User: My target is the vacuolar H+-transporting two-sector ATPase F subunit from Vulcanisaeta: MSENVRAVVLGDEHTVYTFKLLGFEGRVINENENILAIIKELSVEEGVGAILITSNLVDRVREDFDKLRMKMRKPMLIEIPSLREMKFKEVNYLAILRSVLGI

My starting design is an 88-residue minibinder: DAEISVIDPKEARKLLKEIYDKLKKGLVKIETITISKDPDGTLVYIIIYFDKESDKGFIVFYSTADGGQALVFKMPKKLFEKLVSIVN

The predicted pose of the binder on its target:
Amino acid sequence: MSENVRAVVLGDEHTVYTFKLLGFEGRVINENENILAIIKELSVEEGVGAILITSNLVDRVREDFDKLRMKMRKPMLIEIPSLREMKFKEVNYLAILRSVLGI
Amino acid sequence: DAEISVIDPKEARKLLKEIYDKLKKGLVKIETITISKDPDGTLVYIIIYFDKESDKGFIVFYSTADGGQALVFKMPKKLFEKLVSIVN
Repeated sequence: MSENVRAVVLGDEHTVYTFKLLGFEGRVINENENILAIIKELSVEEGVGAILITSNLVDRVREDFDKLRMKMRKPMLIEIPSLREMKFKEVNYLAILRSVLGI
Repeated sequence: DAEISVIDPKEARKLLKEIYDKLKKGLVKIETITISKDPDGTLVYIIIYFDKESDKGFIVFYSTADGGQALVFKMPKKLFEKLVSIVN
């Protein structure tokens, strides 16, 4: 089943800004903000089907995030690396996809 | 122009198979696959690729949580070229 959704990125300024240039919605999260409250607030917003959260933010609330992800079918909660942590390298993409597919 | 959708585990697996099949045929160009594993064992695959048949770019976030849902971001070629310049 496929559903058009809004996707919101939570992270540092660089990550959020870059994703917003691509067309994502985003919110920069500072150290004072309650990440779980923001996630819960977004999860009841109309049309939000996915929330992407950088690993450094998830680490601050790891146990509660894992509990929410297990409970919530909507929205999809996705932990992502920051853009700085993404590395381009030559890899065998066929092998990776074969492994994910179990073939 | 840009479309964002969530697909269920069955459709996500079909998409991954399509990418795999097209990669073997040279019909897609994968820019990167990023794999991260969180402490609970969940894997997140971020697949950035261009589909030469549809002339569209994609970011697929495949999460093994909840049976393997995916978030699919589909974009026009020009926006995809911008994405590639950012991650390279």

How does it sit?

Reply: The binder's first strand pairs with the target's N-terminus, and its other strands cover a largely hydrophobic surface. Its first helix lies against the target's C-terminal helix, and its second meets target Thr18 and Leu22. All structures and binding effects here are computed and would need experimental confirmation.

User: Would swapping binder isoleucine 30 to tyrosine give a firmer hold?

Reply: No, the predicted hold is about the same. Either side chain rests against target Tyr93. The start remains the working design, which changes only when a variant beats it.

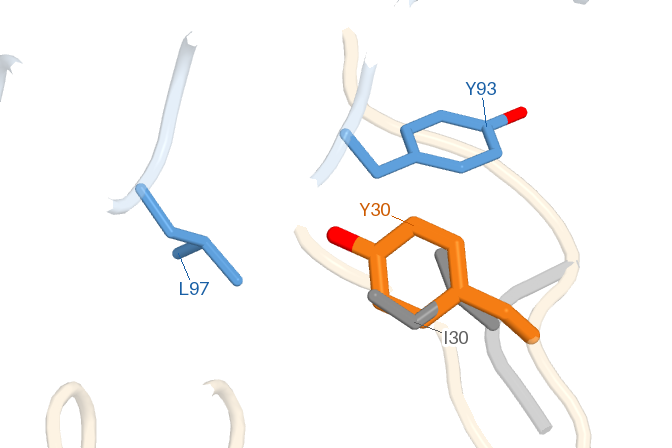
Isoleucine 30 to tyrosine is shown with the old side chain gray, the new orange, and target Tyr93 and Leu97 blue. Dashes in these pictures mark polar contacts in a single prediction; some don't hold up in repeat predictions, and the text doesn't count them.

User: Before I order valine 6 to leucine, does it hurt binding?

Reply: No, it's predicted to be neutral. Both touch target Val5 and Met76, and the backbone hydrogen bond to target Glu3 persists.

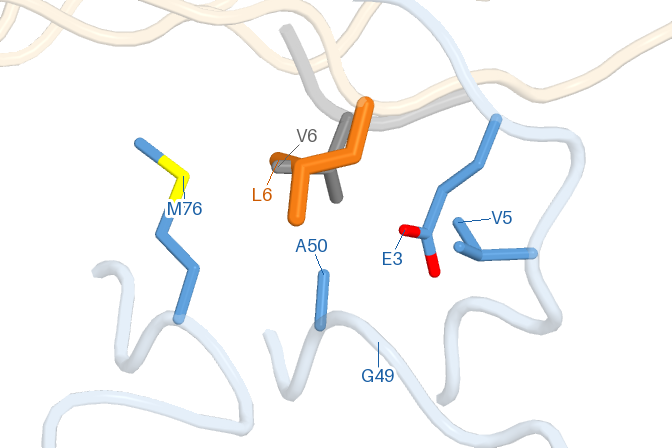
Valine 6 to leucine appears beside target Glu3, Val5 and Met76.

User: True or false: aspartate 21 to glutamate strengthens binding.

Reply: False; predicted binding is essentially unchanged. Neither acid makes lasting target contact from this first-helix position.

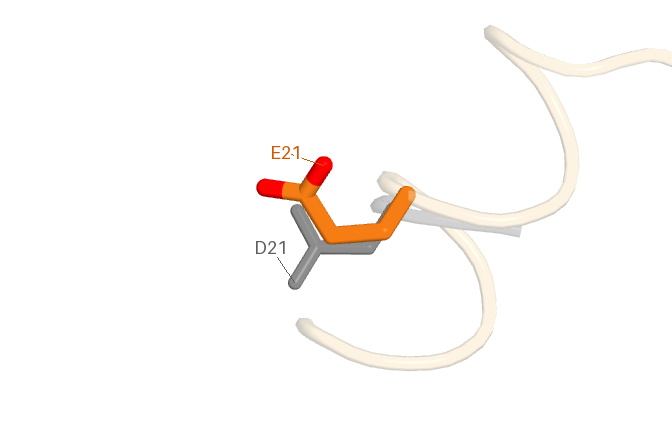
Aspartate 21 to glutamate appears with no target residue nearby.

User: What does isoleucine 7 to tyrosine do to affinity?

Reply: It leaves predicted affinity alone. This first-strand position touches target Ser2 either way, while contacts elsewhere come and go.

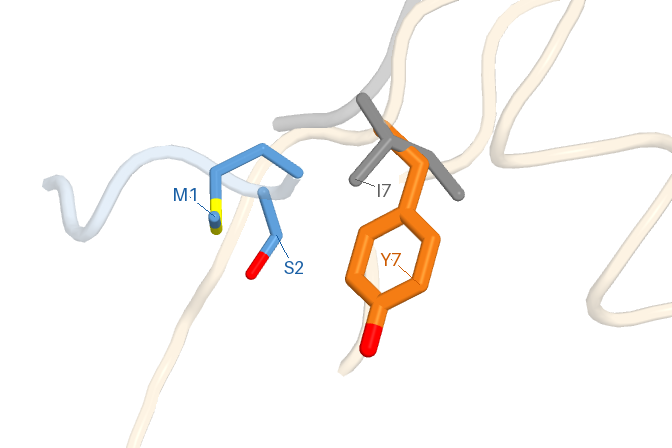
Isoleucine 7 to tyrosine appears beside target Met1 and Ser2.

User: Would tyrosine 20 to glutamate tighten the grip?

Reply: No, the modelled grip is similar. This first-helix residue trades a hydrogen bond with target Arg98 for a salt bridge and loses target Ile103, but still touches the neighbouring leucines.

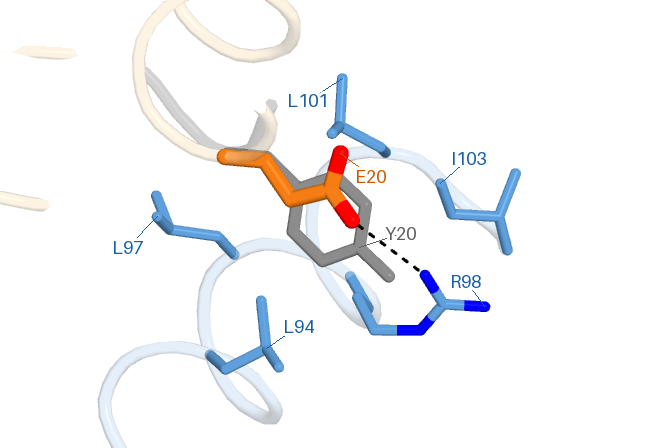
Tyrosine 20 to glutamate appears among target Leu94, Leu97, Arg98, Leu101 and Ile103.

User: Does threonine 34 to serine hurt binding?

Reply: No, the computed effect is neutral. On the second strand, threonine only grazes target Pro81 and Met86, and serine still brushes the proline.

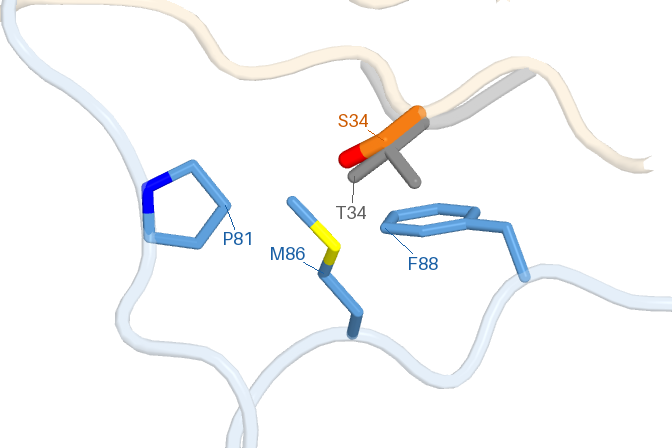
Threonine 34 to serine appears near target Pro81 and Met86.

User: True or false: threonine 34 to leucine strengthens binding.

Reply: False; expected binding stays level. Leucine reaches target Met86 and Phe88, but binder Ile35 loses target Ile96, possibly offsetting that.

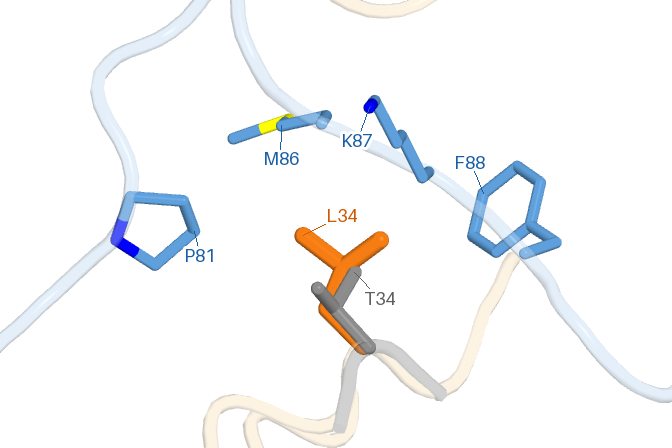
Threonine 34 to leucine appears near target Met86 and Phe88.

User: How does arginine 13 to lysine affect affinity?

Reply: Predicted affinity hardly moves. Both positive side chains merely skim target Val100 and Leu101 from the first helix.

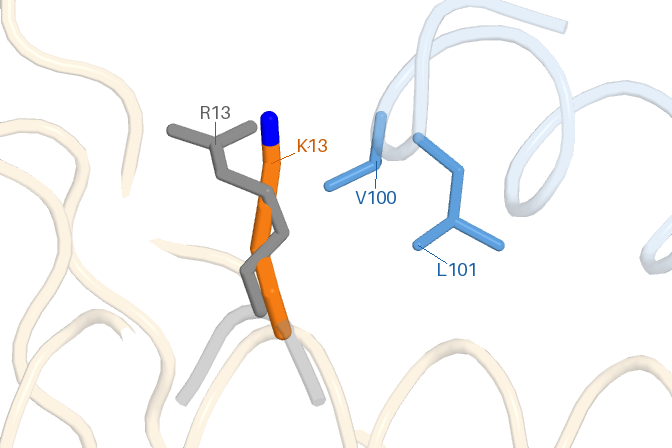
Arginine 13 to lysine appears beside target Val100 and Leu101.

User: Would binder aspartate 66 to leucine give a firmer hold?

Reply: Yes, a firmer hold is predicted. This loop aspartate scarcely reaches target Arg69 and Met72. Leucine settles against target Met70 and Arg73, while its backbone and binder Gln69 both hydrogen-bond with that arginine. A nonpolar side chain plausibly suits the methionine and the arginine's hydrocarbon stem. The swap joins the working design.

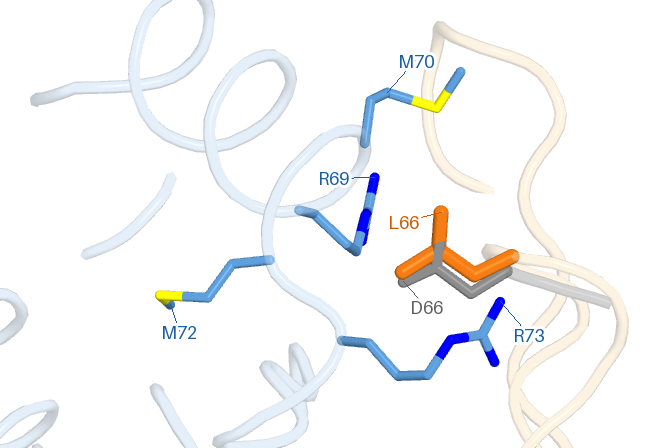
Aspartate 66 to leucine appears among target Arg69, Met70, Met72 and Arg73.

User: Before I order phenylalanine 61 to leucine, does it hurt?

Reply: Yes, predicted binding suffers greatly. From the fourth strand, the ring spans target Phe19, Phe24, Leu52, Ile78 and Ile80. Leucine retains only Leu52 and Ile78, suggesting it underfills this hydrophobic patch. Phenylalanine stays.

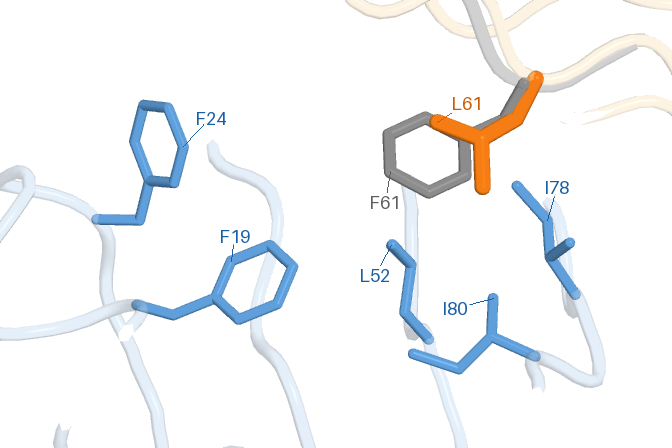
Phenylalanine 61 to leucine appears among target Phe19, Phe24, Leu52, Ile78 and Ile80.

User: True or false: phenylalanine 73 to methionine strengthens binding.

Reply: False; modelled binding is much the same. On the fifth strand, methionine keeps target Leu22 and Phe24 and adds Gly23, though some backbone pairing with the target's N-terminus disappears.

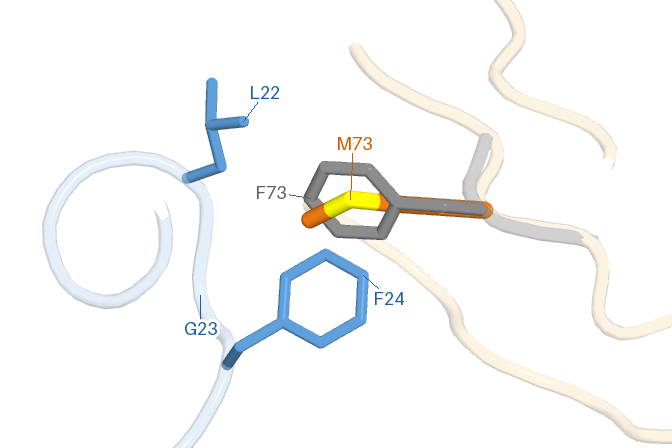
Phenylalanine 73 to methionine appears beside target Leu22, Gly23 and Phe24.

User: What does leucine 79 to isoleucine do to affinity?

Reply: It leaves computed affinity about level. Both isomers lean on target Leu22 from the second helix.

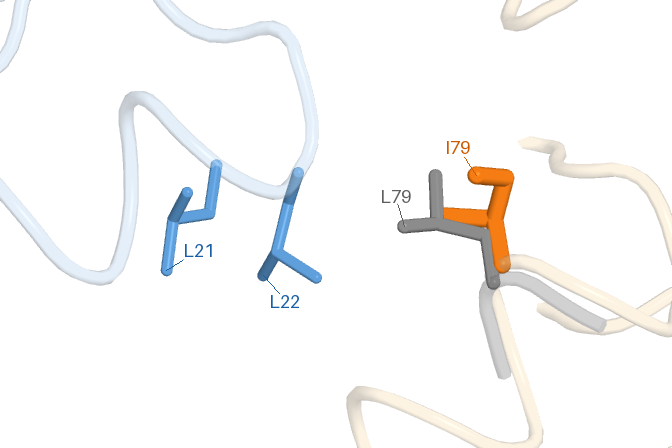
Leucine 79 to isoleucine appears beside target Leu21 and Leu22.

User: Would isoleucine 47 to serine make the binder hold more firmly?

Reply: No, less firmly in the prediction. This third-strand isoleucine only grazes target Leu97, and serine makes no stable contact. However, binder Ile33 also loses target Ile96 and Leu97, and binder Glu31 loses its backbone hydrogen bond to target Tyr93. Isoleucine may brace the neighbouring strand, and it stays.

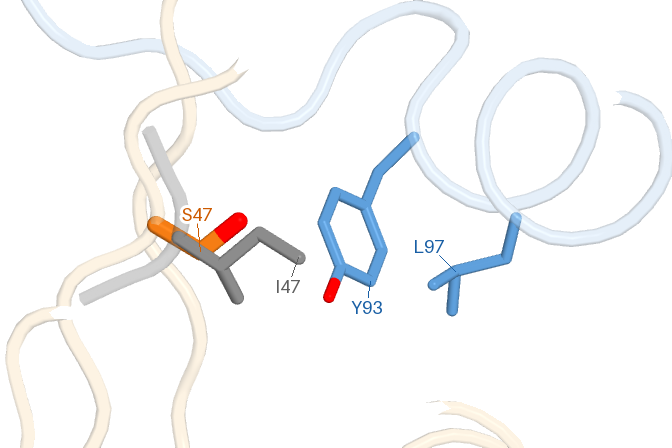
Isoleucine 47 to serine appears near target Tyr93 and Leu97.

User: Does phenylalanine 61 to threonine hurt binding?

Reply: Yes, predicted binding falls sharply. No reliable bound arrangement emerges, so there are no new contacts to interpret. Small, polar threonine probably cannot cover the ring's hydrophobic patch.

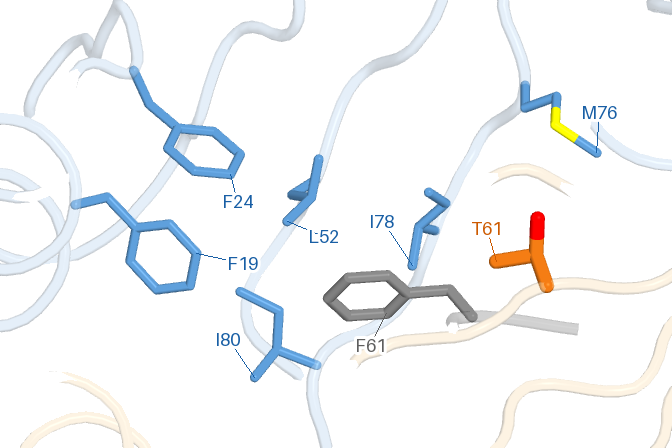
Phenylalanine 61 to threonine appears among target Phe19, Phe24, Leu52 and Ile78.

User: True or false: serine 36 to valine strengthens binding.

Reply: True, predicted binding improves. Serine hardly reaches target Pro81 from the second strand, whereas valine presses against target Glu79 and Pro81. Its added nonpolar surface and preference for strands may both help, despite some contacts lost elsewhere. The working design now carries Val36 alongside Leu66.

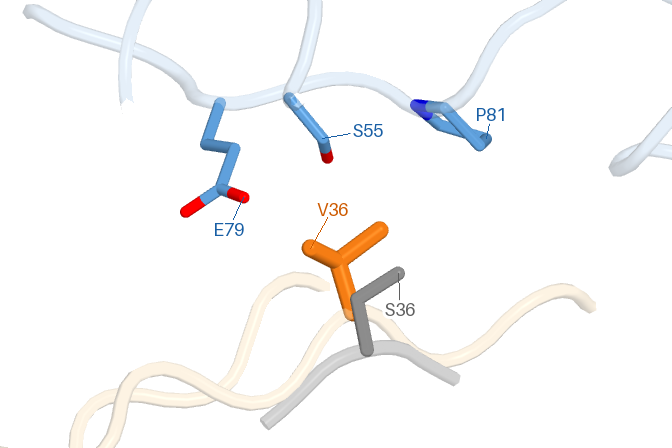
Serine 36 to valine appears near target Ser55, Glu79 and Pro81.

User: What does aspartate 38 to alanine do to affinity?

Reply: Expected affinity barely changes. This second-strand swap removes salt bridges to target Arg62 and Arg69, but also a negative charge near target Asp66 and Glu79. Lost attraction and relieved repulsion may cancel.

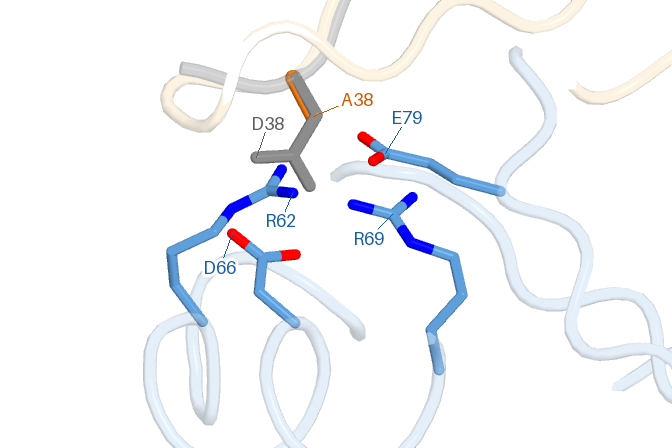
Aspartate 38 to alanine appears among target Arg62, Asp66, Arg69 and Glu79.

User: Would isoleucine 4 to leucine tighten the hold?

Reply: No, the modelled hold is comparable. Both touch target Ala7 and Phe24 and preserve the first strand's backbone bond to target Val5.

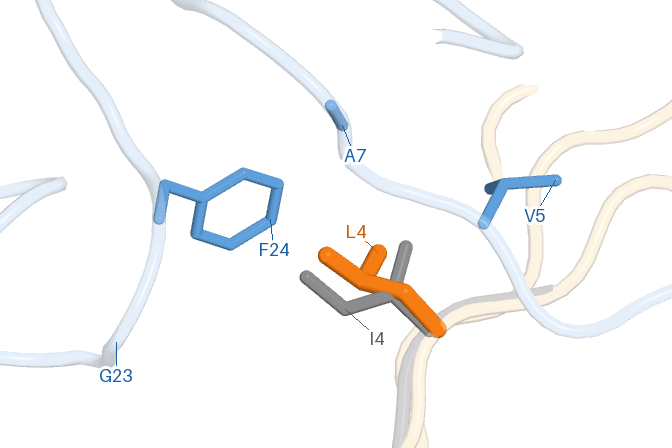
Isoleucine 4 to leucine appears beside target Val5, Ala7 and Phe24.

User: Before I order leucine 83 to phenylalanine, does it hurt?

Reply: No, it's predicted to help. The larger ring keeps target Leu22 and extends to Thr18, probably seating the second helix more snugly. Other shifts may contribute: binder Glu31 meets target Phe88, binder Thr32 hydrogen-bonds to target Lys87's backbone, and binder Phe61 trades target Phe24 for Phe19. The working design takes this swap.

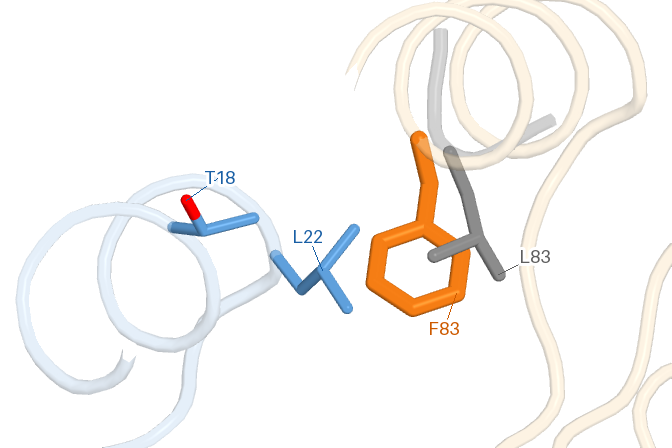
Leucine 83 to phenylalanine appears beside target Thr18 and Leu22.

User: True or false: valine 44 to threonine strengthens binding.

Reply: False; predicted binding is essentially unchanged. On the third strand, valine rests against target Ile78, which threonine only brushes, and binder Val36 loses some packing too. The contacts don't explain why this costs so little.

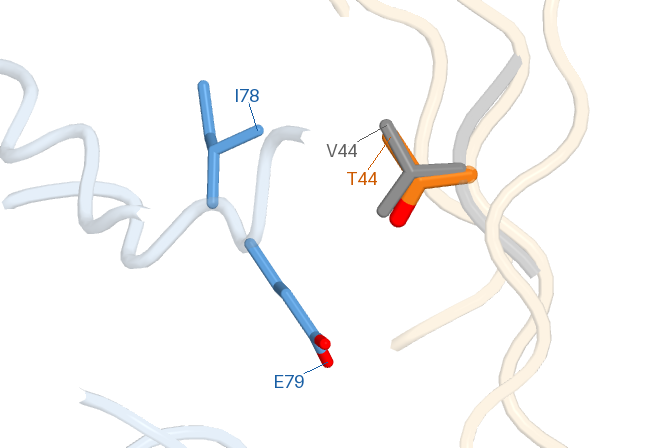
Valine 44 to threonine appears beside target Ile78 and Glu79.

User: Which design comes out best?

Reply: The variant combining aspartate 66 to leucine, serine 36 to valine and leucine 83 to phenylalanine. It is predicted to bind far better than the start, with a confidently modelled interface.

Its sequence is: DAEISVIDPKEARKLLKEIYDKLKKGLVKIETITIVKDPDGTLVYIIIYFDKESDKGFIVFYSTALGGQALVFKMPKKLFEKFVSIVN

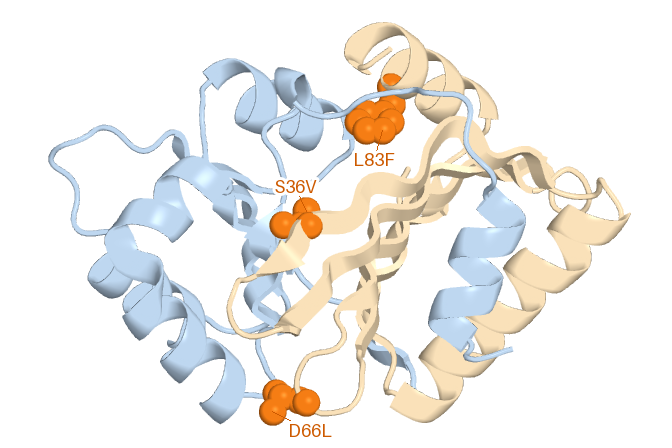
The whole complex shows the target in pale blue and the binder in pale orange, with changed side chains as orange spheres.

User: What does this target want from a binder?

Reply: The predictions favor well-filled hydrophobic contacts. Keep a large aromatic at binder position 61, facing target Phe19, Leu52, Ile78 and Ile80. Add nonpolar side chains with enough reach: Leu66 against target Met70 and Arg73, Val36 against target Glu79 and Pro81, and Phe83 against target Thr18 and Leu22. Retain binder Ile47, which appears to support the interface indirectly.

Avoid shrinking binder position 61 or making 47 small and polar. Similar hydrophobic residues look interchangeable at binder positions 4, 6, 73 and 79. Salt bridges seem less decisive, since neither adding one at binder position 20 nor removing those at 38 appreciably changes predicted binding.